The target is a TetR/AcrR family transcriptional regulator from Rhodobacterales.

Target sequence: MQDDTPTRDRLVTTAATLFRRQGYHATGLAEILAEAGVPKGSLYHHFPDGKAGLAMAAADWTAAFLIRIIDDAFQPAPGYREGMAHYCNKLAKLFQLTDAANTCPISALLFDGPESDAFRGHADHVFQRLIDAVAGHAQRLGLPPDEAVAQAETLLIAVEGAWTLARARRDAAVLRSLPARLLPG

Starting minibinder sequence: GPLRKPNPEVEAQAIDVLTNLPDITGVERKSEHVLSGTYKGKTLEIQLDGDDVLIQIFDEDGNELFSAEVSENVEQAIQDAADKHLGLA

Structure prediction before any mutation:
Amino acid sequence: MQDDTPTRDRLVTTAATLFRRQGYHATGLAEILAEAGVPKGSLYHHFPDGKAGLAMAAADWTAAFLIRIIDDAFQPAPGYREGMAHYCNKLAKLFQLTDAANTCPISALLFDGPESDAFRGHADHVFQRLIDAVAGHAQRLGLPPDEAVAQAETLLIAVEGAWTLARARRDAAVLRSLPARLLPG
Amino acid sequence: GPLRKPNPEVEAQAIDVLTNLPDITGVERKSEHVLSGTYKGKTLEIQLDGDDVLIQIFDEDGNELFSAEVSENVEQAIQDAADKHLGLA
Repeated sequence: MQDDTPTRDRLVTTAATLFRRQGYHATGLAEILAEAGVPKGSLYHHFPDGKAGLAMAAADWTAAFLIRIIDDAFQPAPGYREGMAHYCNKLAKLFQLTDAANTCPISALLFDGPESDAFRGHADHVFQRLIDAVAGHAQRLGLPPDEAVAQAETLLIAVEGAWTLARARRDAAVLRSLPARLLPG
Repeated sequence: GPLRKPNPEVEAQAIDVLTNLPDITGVERKSEHVLSGTYKGKTLEIQLDGDDVLIQIFDEDGNELFSAEVSENVEQAIQDAADKHLGLA
């Protein structure tokens, strides 16, 4: 019996990419297996719940990816405003570097993903992880706890809306504009 | 020959690095296989070919300053090339 951690990771990143590009329901397991270069037996070994379980793992992978961007944006920043500006600039770069028409990958799975209360709850947890990461930095940078959470939630809400508008306009500047909108002055 | 469809994991790694390189500007996806960014007139290009990545750096006149093809440690390879040949370090 071998630990197939690299195989699991390949399945998850392939799934996250395909779900983001073409949607959960339009992406077949056979397509994921072929793109990942993985035998069918390995899929159900790692993901007994099949495509739905893979969608949960893809959401987790996406959250970890975004948390690294959050940490990289806020860790070197001298204050919350500067960290927010770094983060929005990194998201604008991410928007420019990904193919077209991307909604936030977590929101994409929420709207075109597993139709289960378990997945909805999982997505909620994933969003909370993002909020917690930003709020943790906000607190470290001097905001009171209640304000840190409120600012983090406001930023998440704004980023989701800005990503949608940036996609409609094909214009990453919408994301770059958020710091001035959220913390004028 | 024709480039192989990018491995999604390798693509994600390249995007992660470019997103996080400080001071790099003009980032864009030029095609399914090519990502780019600029720093002080120099251009970093990342060509995705299946599991492989070709890292190229060009000066302001388009002359190749650096080229390497890698299939492992893609994130570190891109970071190292940028640090050394773009001058980000």

All structures and outcomes here come from computed predictions, not from measurements.

The first step is Asn20Thr/Arg29Ala. On the binder's first helix, Asn20 rests against target Asp72 and hydrogen bonds to target Lys90. On its first strand, Arg29 hydrogen bonds to the backbone of target Gln96 and Leu97 and lies against that leucine, though near the like charge of target Arg21. Binding under this pair is predicted to be impaired, so the starting design remains the incumbent. The variant has no reliable pose to inspect. Lost hydrogen bonds and packing may outweigh any relief from repulsion, but either substitution could be responsible.

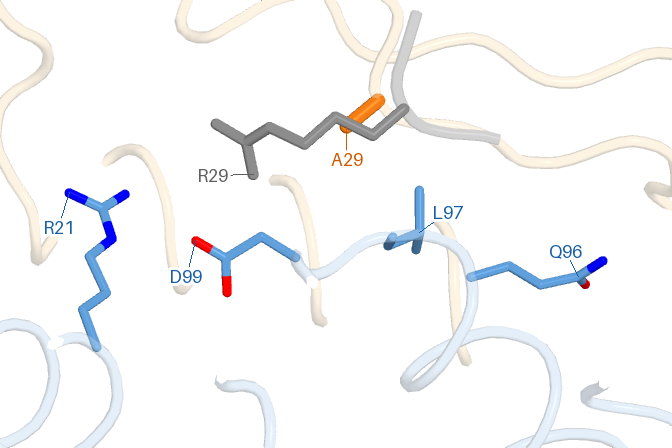
Arg29Ala with target Arg21, Gln96, Leu97 and Asp99, showing the old side chain in gray, the new one in orange and target residues in blue. The close-ups each come from a single predicted structure, whose polar contacts are dashed; only those that persist from model to model count as bonds in the text.

Next comes Lys5Glu/Ser36Arg. Lys5, in the binder's opening loop, forms a salt bridge with target Glu35, while Ser36 on its second strand grazes target Leu97. Applied to this binder, the pair is predicted to be neutral for binding, and it is not kept. Binder Glu5 now pairs with target Arg21 but sits near target Glu35, so attraction and repulsion may roughly cancel. Binder Arg36 finds no lasting contact.

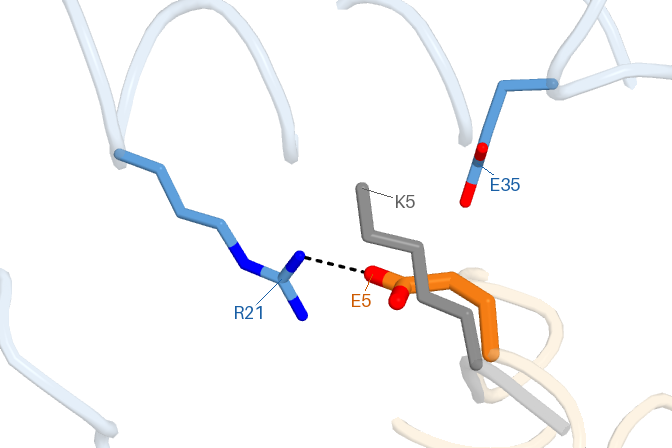
Lys5Glu with target Arg21 and Glu35.

Glu9Lys/Ile15Leu changes the first helix, where Glu9 leans on target Thr13 and Ile15 on target Leu97. As far as predicted binding goes, this step is highly detrimental, and the incumbent stays. The variant cannot be placed on the target with confidence. Leucine is about as hydrophobic as isoleucine but branches differently, which could spoil a close fit, although the charge reversal may also contribute.

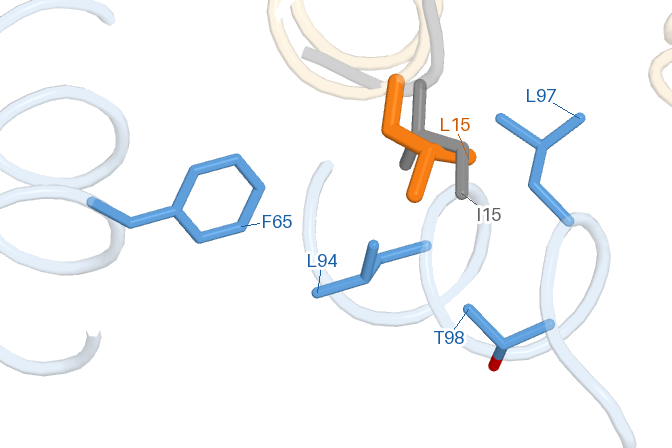
Ile15Leu with target Phe65, Leu94, Leu97 and Thr98.

In Glu11Tyr/Thr19Ser, on the same helix, the outgoing Glu11 makes a salt bridge with target Arg21 and Thr19 touches target Lys90. Modelled binding is severely impaired, and the pair is dropped. No dependable pose emerges. Tyrosine gives up the charge and serine gives up a methyl group, so the cost could be electrostatic, a loss of packing, or both.

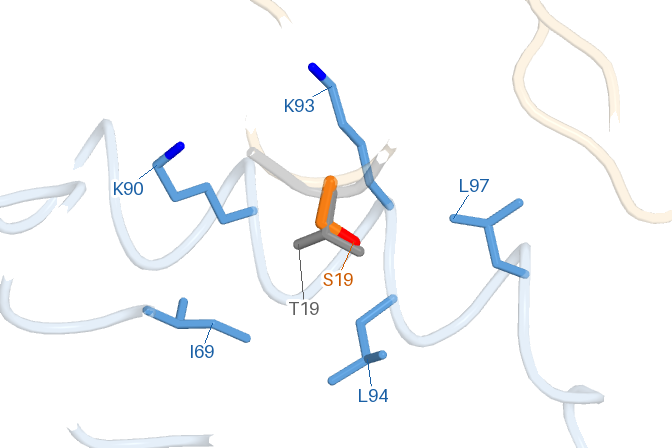
Thr19Ser with target Ile69, Lys90, Lys93, Leu94 and Leu97.

The following step, Glu9Asp/Leu18Thr, shortens the binder glutamate beside target Thr13 and replaces a first-helix leucine that meets target Leu97. It is predicted to be strongly detrimental to binding, leaving the incumbent in place. The new contacts are uncertain. Threonine is smaller and more polar than leucine, and both incoming residues favor helices less than those they replace, so packing and helix stability could each suffer.

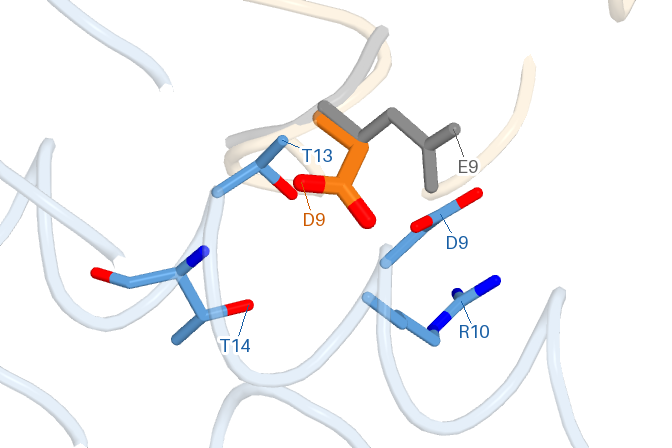
Glu9Asp, with the variant laid onto the earlier design's pose, beside target Asp9, Arg10, Thr13 and Thr14.

Leu18Pro/Leu21Gln again replaces the binder leucine against target Leu97, along with Leu21 in the following loop, which has a backbone hydrogen bond with target Lys93. For computed binding, the pair is very damaging, and it is discarded. There is no trustworthy pose, but proline lacks the amide hydrogen that a helix relies on, so distortion is a reasonable guess. The glutamine's share cannot be separated.

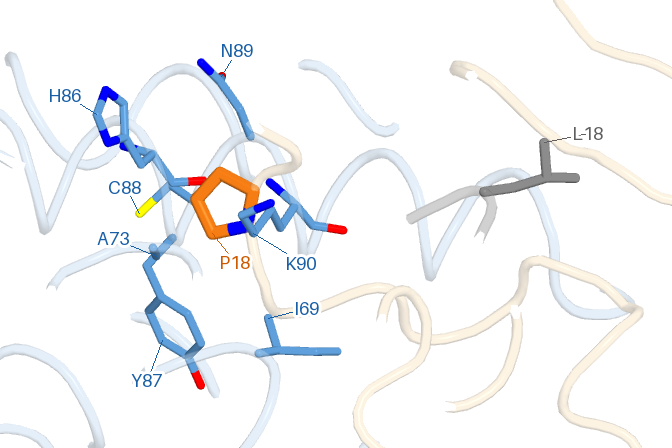
Leu18Pro, with the variant laid onto the earlier design's pose, near target Ile69, Ala73 and His86 through Lys90.

Asp16Tyr is a single substitution on the first helix, where the aspartate only brushes target Phe65 and Arg68. Binding is predicted to be greatly improved, and this variant becomes the incumbent. Binder Tyr16 lies against target Phe65, Arg68 and Ile69 and hydrogen bonds to target Arg68 and Asp72. The likely reason is that tyrosine suits a mixed patch: its ring covers nonpolar surface that aspartate could hardly reach, while its hydroxyl can engage the charged groups alongside.

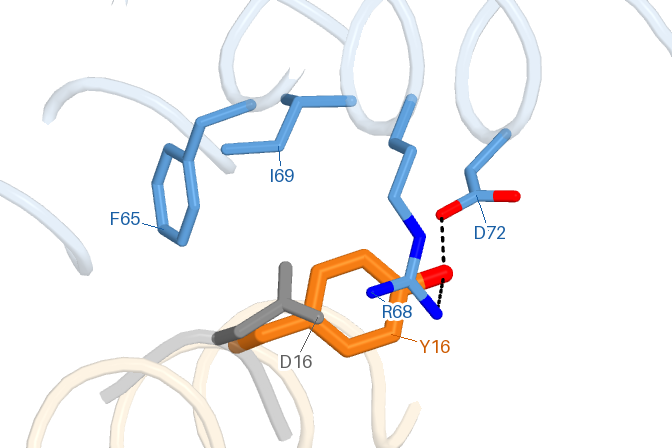
Asp16Tyr with target Phe65, Arg68, Ile69 and Asp72.

On that background comes Glu9Gln/Thr19Val. Binder Glu9 touches target Thr13 near the like charge of target Asp9, and binder Thr19 touches target Lys90. Applied to this binder, the pair is predicted to benefit binding, and both substitutions are carried forward. Gln9 keeps the contact with target Thr13 without the repulsion, while Val19 reaches target Lys90, Lys93 and Leu94. Valine has threonine's shape with a methyl in place of the hydroxyl, which probably suits the leucine and the hydrocarbon stems of the lysines. This step alone cannot divide the credit.

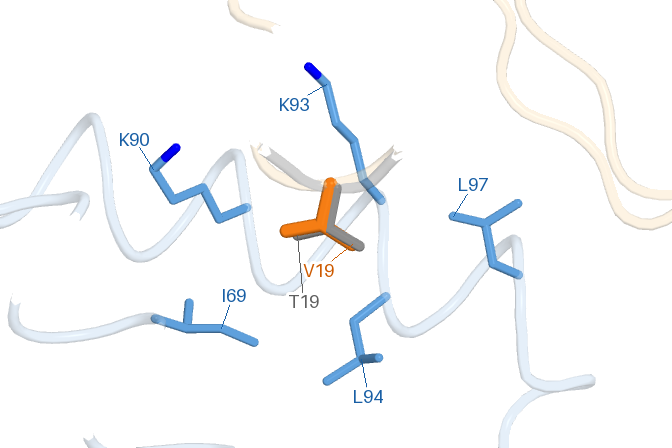
Thr19Val with target Ile69, Lys90, Lys93, Leu94 and Leu97.

Ile24Asp/Asn63Ala alters two binder loops. Ile24 has a backbone hydrogen bond with target Lys93, and Asn63 has no consistent contact. As far as modelled binding goes, the step is beneficial, giving a new incumbent. Neither new residue holds a contact with the target, but binder Val19 and Pro22 gain backbone hydrogen bonds with target Lys93, and Val19 also reaches target Ile69. The loop after the first helix may have settled differently, an indirect effect that cannot be assigned to either substitution alone.

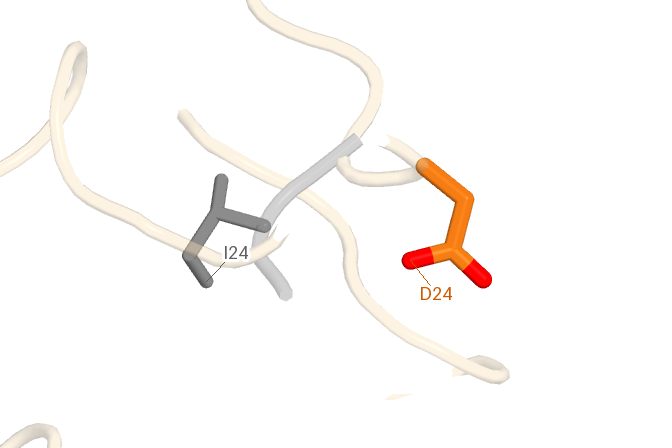
Ile24Asp, with the old binder laid onto the new pose and no target residue close enough to draw.

Val10Ile/Ser31Asn changes residues on the binder's first helix and first strand, neither in steady contact with the target. Predicted binding is preserved, and the incumbent stays. The replacements do not engage the target either, which is probably why they matter so little.

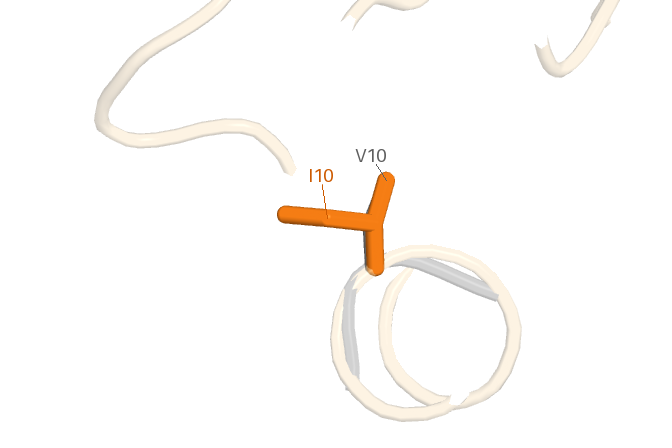
Val10Ile, with no target residue close enough to draw.

Pro8Ala/Gln9Glu acts at the start of the first helix, where Pro8 touches target Thr13 and Thr14, and Gln9 touches target Thr13. The pair is predicted to be neutral for binding and is not adopted. Binder Ala8 retains only target Thr13, and binder Glu9 again sits near target Asp9. Since restoring the glutamate costs little here, Val19 may have supplied most of the earlier shared gain, though the accompanying alanine clouds the comparison.

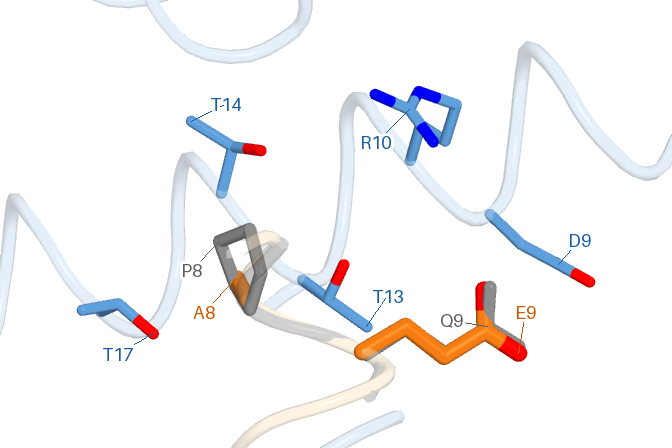
Pro8Ala/Gln9Glu with target Asp9, Arg10, Thr13, Thr14 and Thr17.

In Asn7Tyr/Glu32Met, both binder positions lie in loops, with Asn7 skimming target Arg10 and Glu32 making no regular contact. For expected binding, the step is neutral, so the incumbent is unchanged. Tyr7 rests on target Arg10 and hydrogen bonds to it, while Met32 stays unengaged. Elsewhere, binder Asp23 gains a hydrogen bond to target Asn89 and binder Val27 a backbone one with target Gln96, but binder Val19 loses its bond with target Lys93. These changes may offset one another.

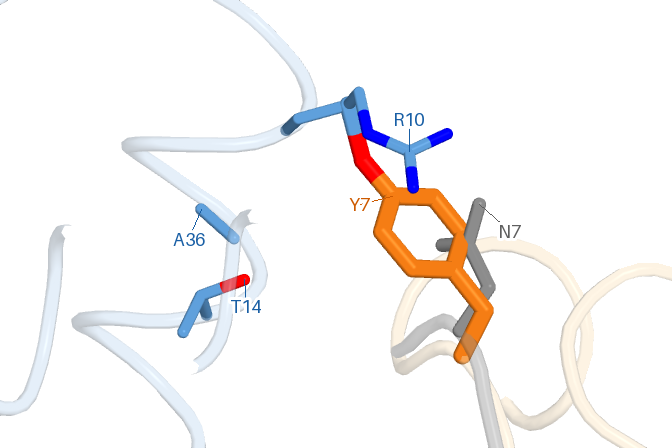
Asn7Tyr with target Arg10, Thr14 and Ala36.

Val19Trp/Val27Glu replaces two binder valines. Val19 sits among target Ile69, Lys90, Lys93 and Leu94, and Val27, on the first strand, meets target Lys93, Gln96 and Leu97. Binding is predicted to be heavily impaired, and the pair is rejected. Trp19 picks up target Phe65 and hydrogen bonds with target Asp72 and Lys90 but leaves Leu94. Glu27 forms a salt bridge with target Lys93 but leaves Gln96. Binder Pro8 and Asn20 also lose their packing against target Thr14 and Asp72, respectively, and binder Asp23 loses its hydrogen bond to target His86. Added bulk, a charge beside nonpolar surface, or both may unsettle the wider interface despite the new bonds.

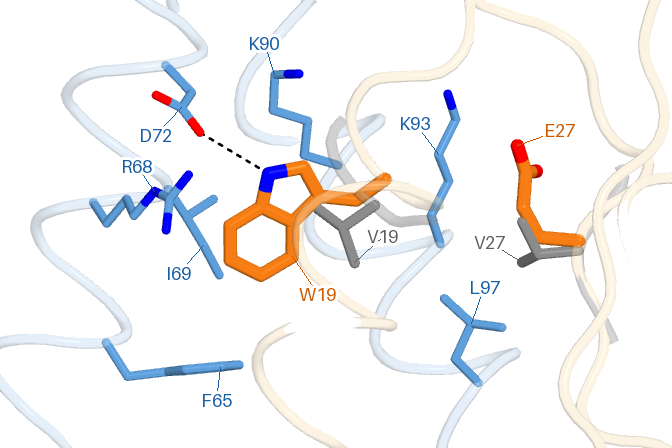
Val19Trp/Val27Glu with target Phe65, Arg68, Ile69, Asp72, Lys90, Lys93 and Leu97.

Leu21Lys/Asp23Asn falls in the loop after the binder's first helix. Leu21 has its backbone hydrogen bond with target Lys93, while Asp23 touches and hydrogen bonds with target His86 and Asn89. Applied to the incumbent, the pair is predicted to be highly detrimental to binding and is not kept. Lys21 retains the backbone bond, but Asn23 loses the aspartate's partners and only grazes target Lys93, and binder Val19 loses its bond with that lysine. The aspartate's charge may anchor the loop, and an added lysine may be unwelcome near the target's own.

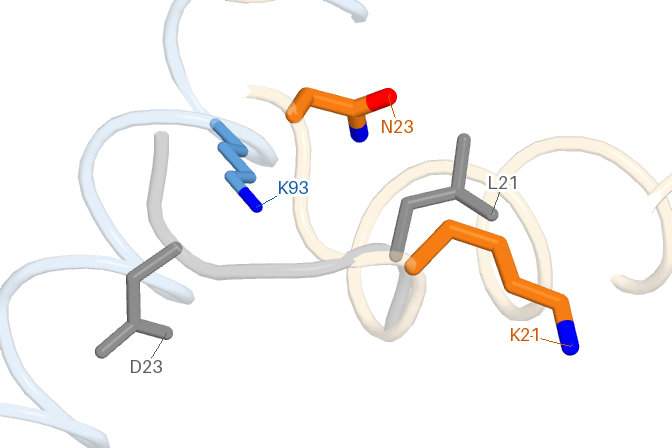
Leu21Lys/Asp23Asn, with the old binder laid onto the new pose, beside target Lys93.

Lys5Pro/Gln9Arg replaces the binder lysine paired with target Glu35 and the glutamine against target Thr13. As far as computed binding goes, this is neutral, and the incumbent stands. Pro5 makes no stable contact, while Arg9 still meets target Thr13, so the salt bridge appears dispensable. Tolerance of a positive charge at binder position 9 also casts suspicion on Ile15Leu in the earlier Glu9Lys/Ile15Leu step, although the background differs.

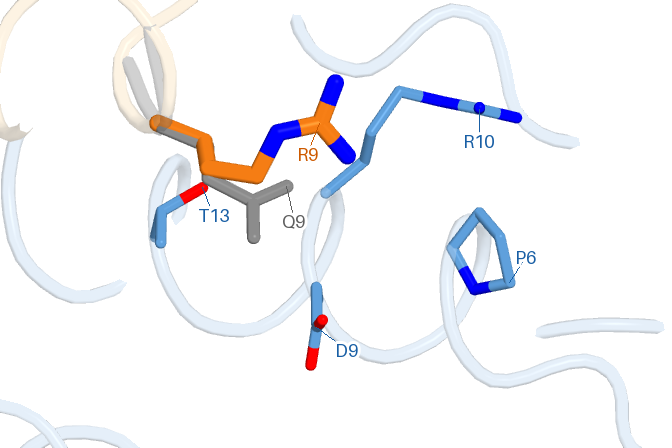
Gln9Arg with target Pro6, Asp9, Arg10 and Thr13.

Lys5Pro/Gln9Met revisits the same binder residues, facing target Glu35 and Thr13. Modelled binding is preserved, and neither substitution is adopted. Pro5 again has no partner, and Met9 lies against target Asp9 and Thr13. That threonine seems to accept very different side chains as neighbors.

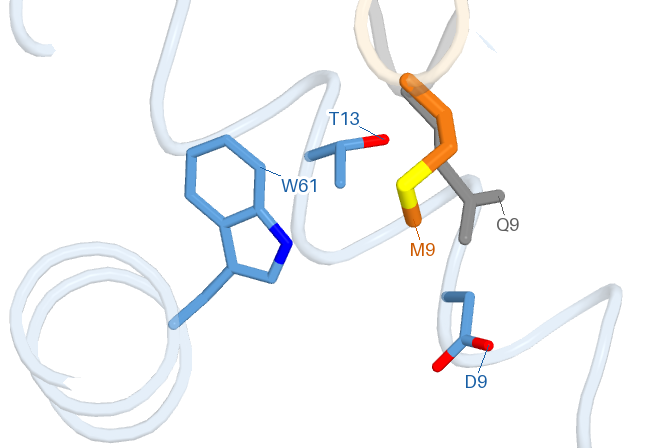
Gln9Met with target Asp9, Thr13 and Trp61.

Pro8Lys replaces the first-helix proline resting on target Thr13 and Thr14. It is predicted to be neutral for binding, and the incumbent remains. Binder Lys8 keeps both threonines and reaches target Thr17, while binder Gln9 gains a contact with target Asp9 and a backbone hydrogen bond with target Thr13. The lysine also approaches target Arg21, and that repulsion may cancel the gains.

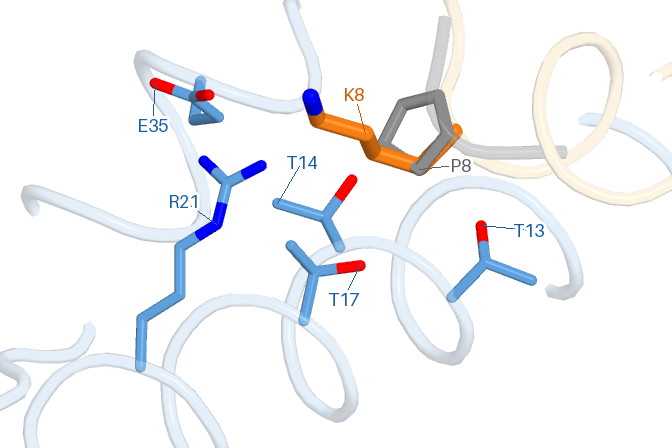
Pro8Lys with target Thr13, Thr14, Thr17, Arg21 and Glu35.

The best design overall carries Glu9Gln/Asp16Tyr/Thr19Val/Ile24Asp/Asn63Ala. Its interface is modelled with confidence, and its predicted binding is far better than that of the starting design.

Final sequence: GPLRKPNPQVEAQAIYVLVNLPDDTGVERKSEHVLSGTYKGKTLEIQLDGDDVLIQIFDEDGAELFSAEVSENVEQAIQDAADKHLGLA

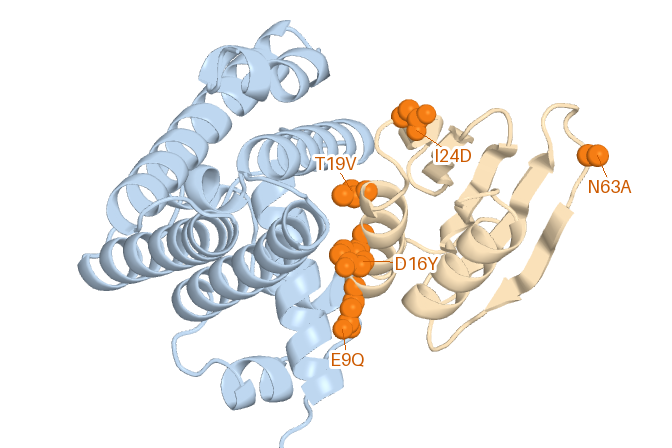
The whole final complex, with the target in pale blue, the binder in pale orange and side chains that differ from the start as orange spheres.

For this target, the predictions favor a closely fitted nonpolar center edged with hydrogen bonds. The clearest preference is for tyrosine at binder position 16, against target Phe65, Arg68, Ile69 and Asp72. The others are inferred from paired substitutions and contacts. Binder position 19 appears to want a compact hydrophobic residue such as valine, and binder Ile15, Leu18, Val27 and Leu35 are worth keeping around target Leu97. Around that center, the favored design has binder Asn20 bonded to target Asp72 and Lys90, binder Asp23 to target His86 and Asn89, and binder Arg29 to the backbone of target Leu97, with the binder's backbone holding target Lys93.

Binder positions 5, 7, 8 and 9 look more permissive, and extra contacts there bring no clear predicted gain. The predictions disfavor variants that put threonine or proline at binder position 18, serine or tryptophan at 19, or glutamate at 27, as well as one that makes the loop at 21 and 23 more positive. Even a conservative swap beside target Leu97 deserves caution.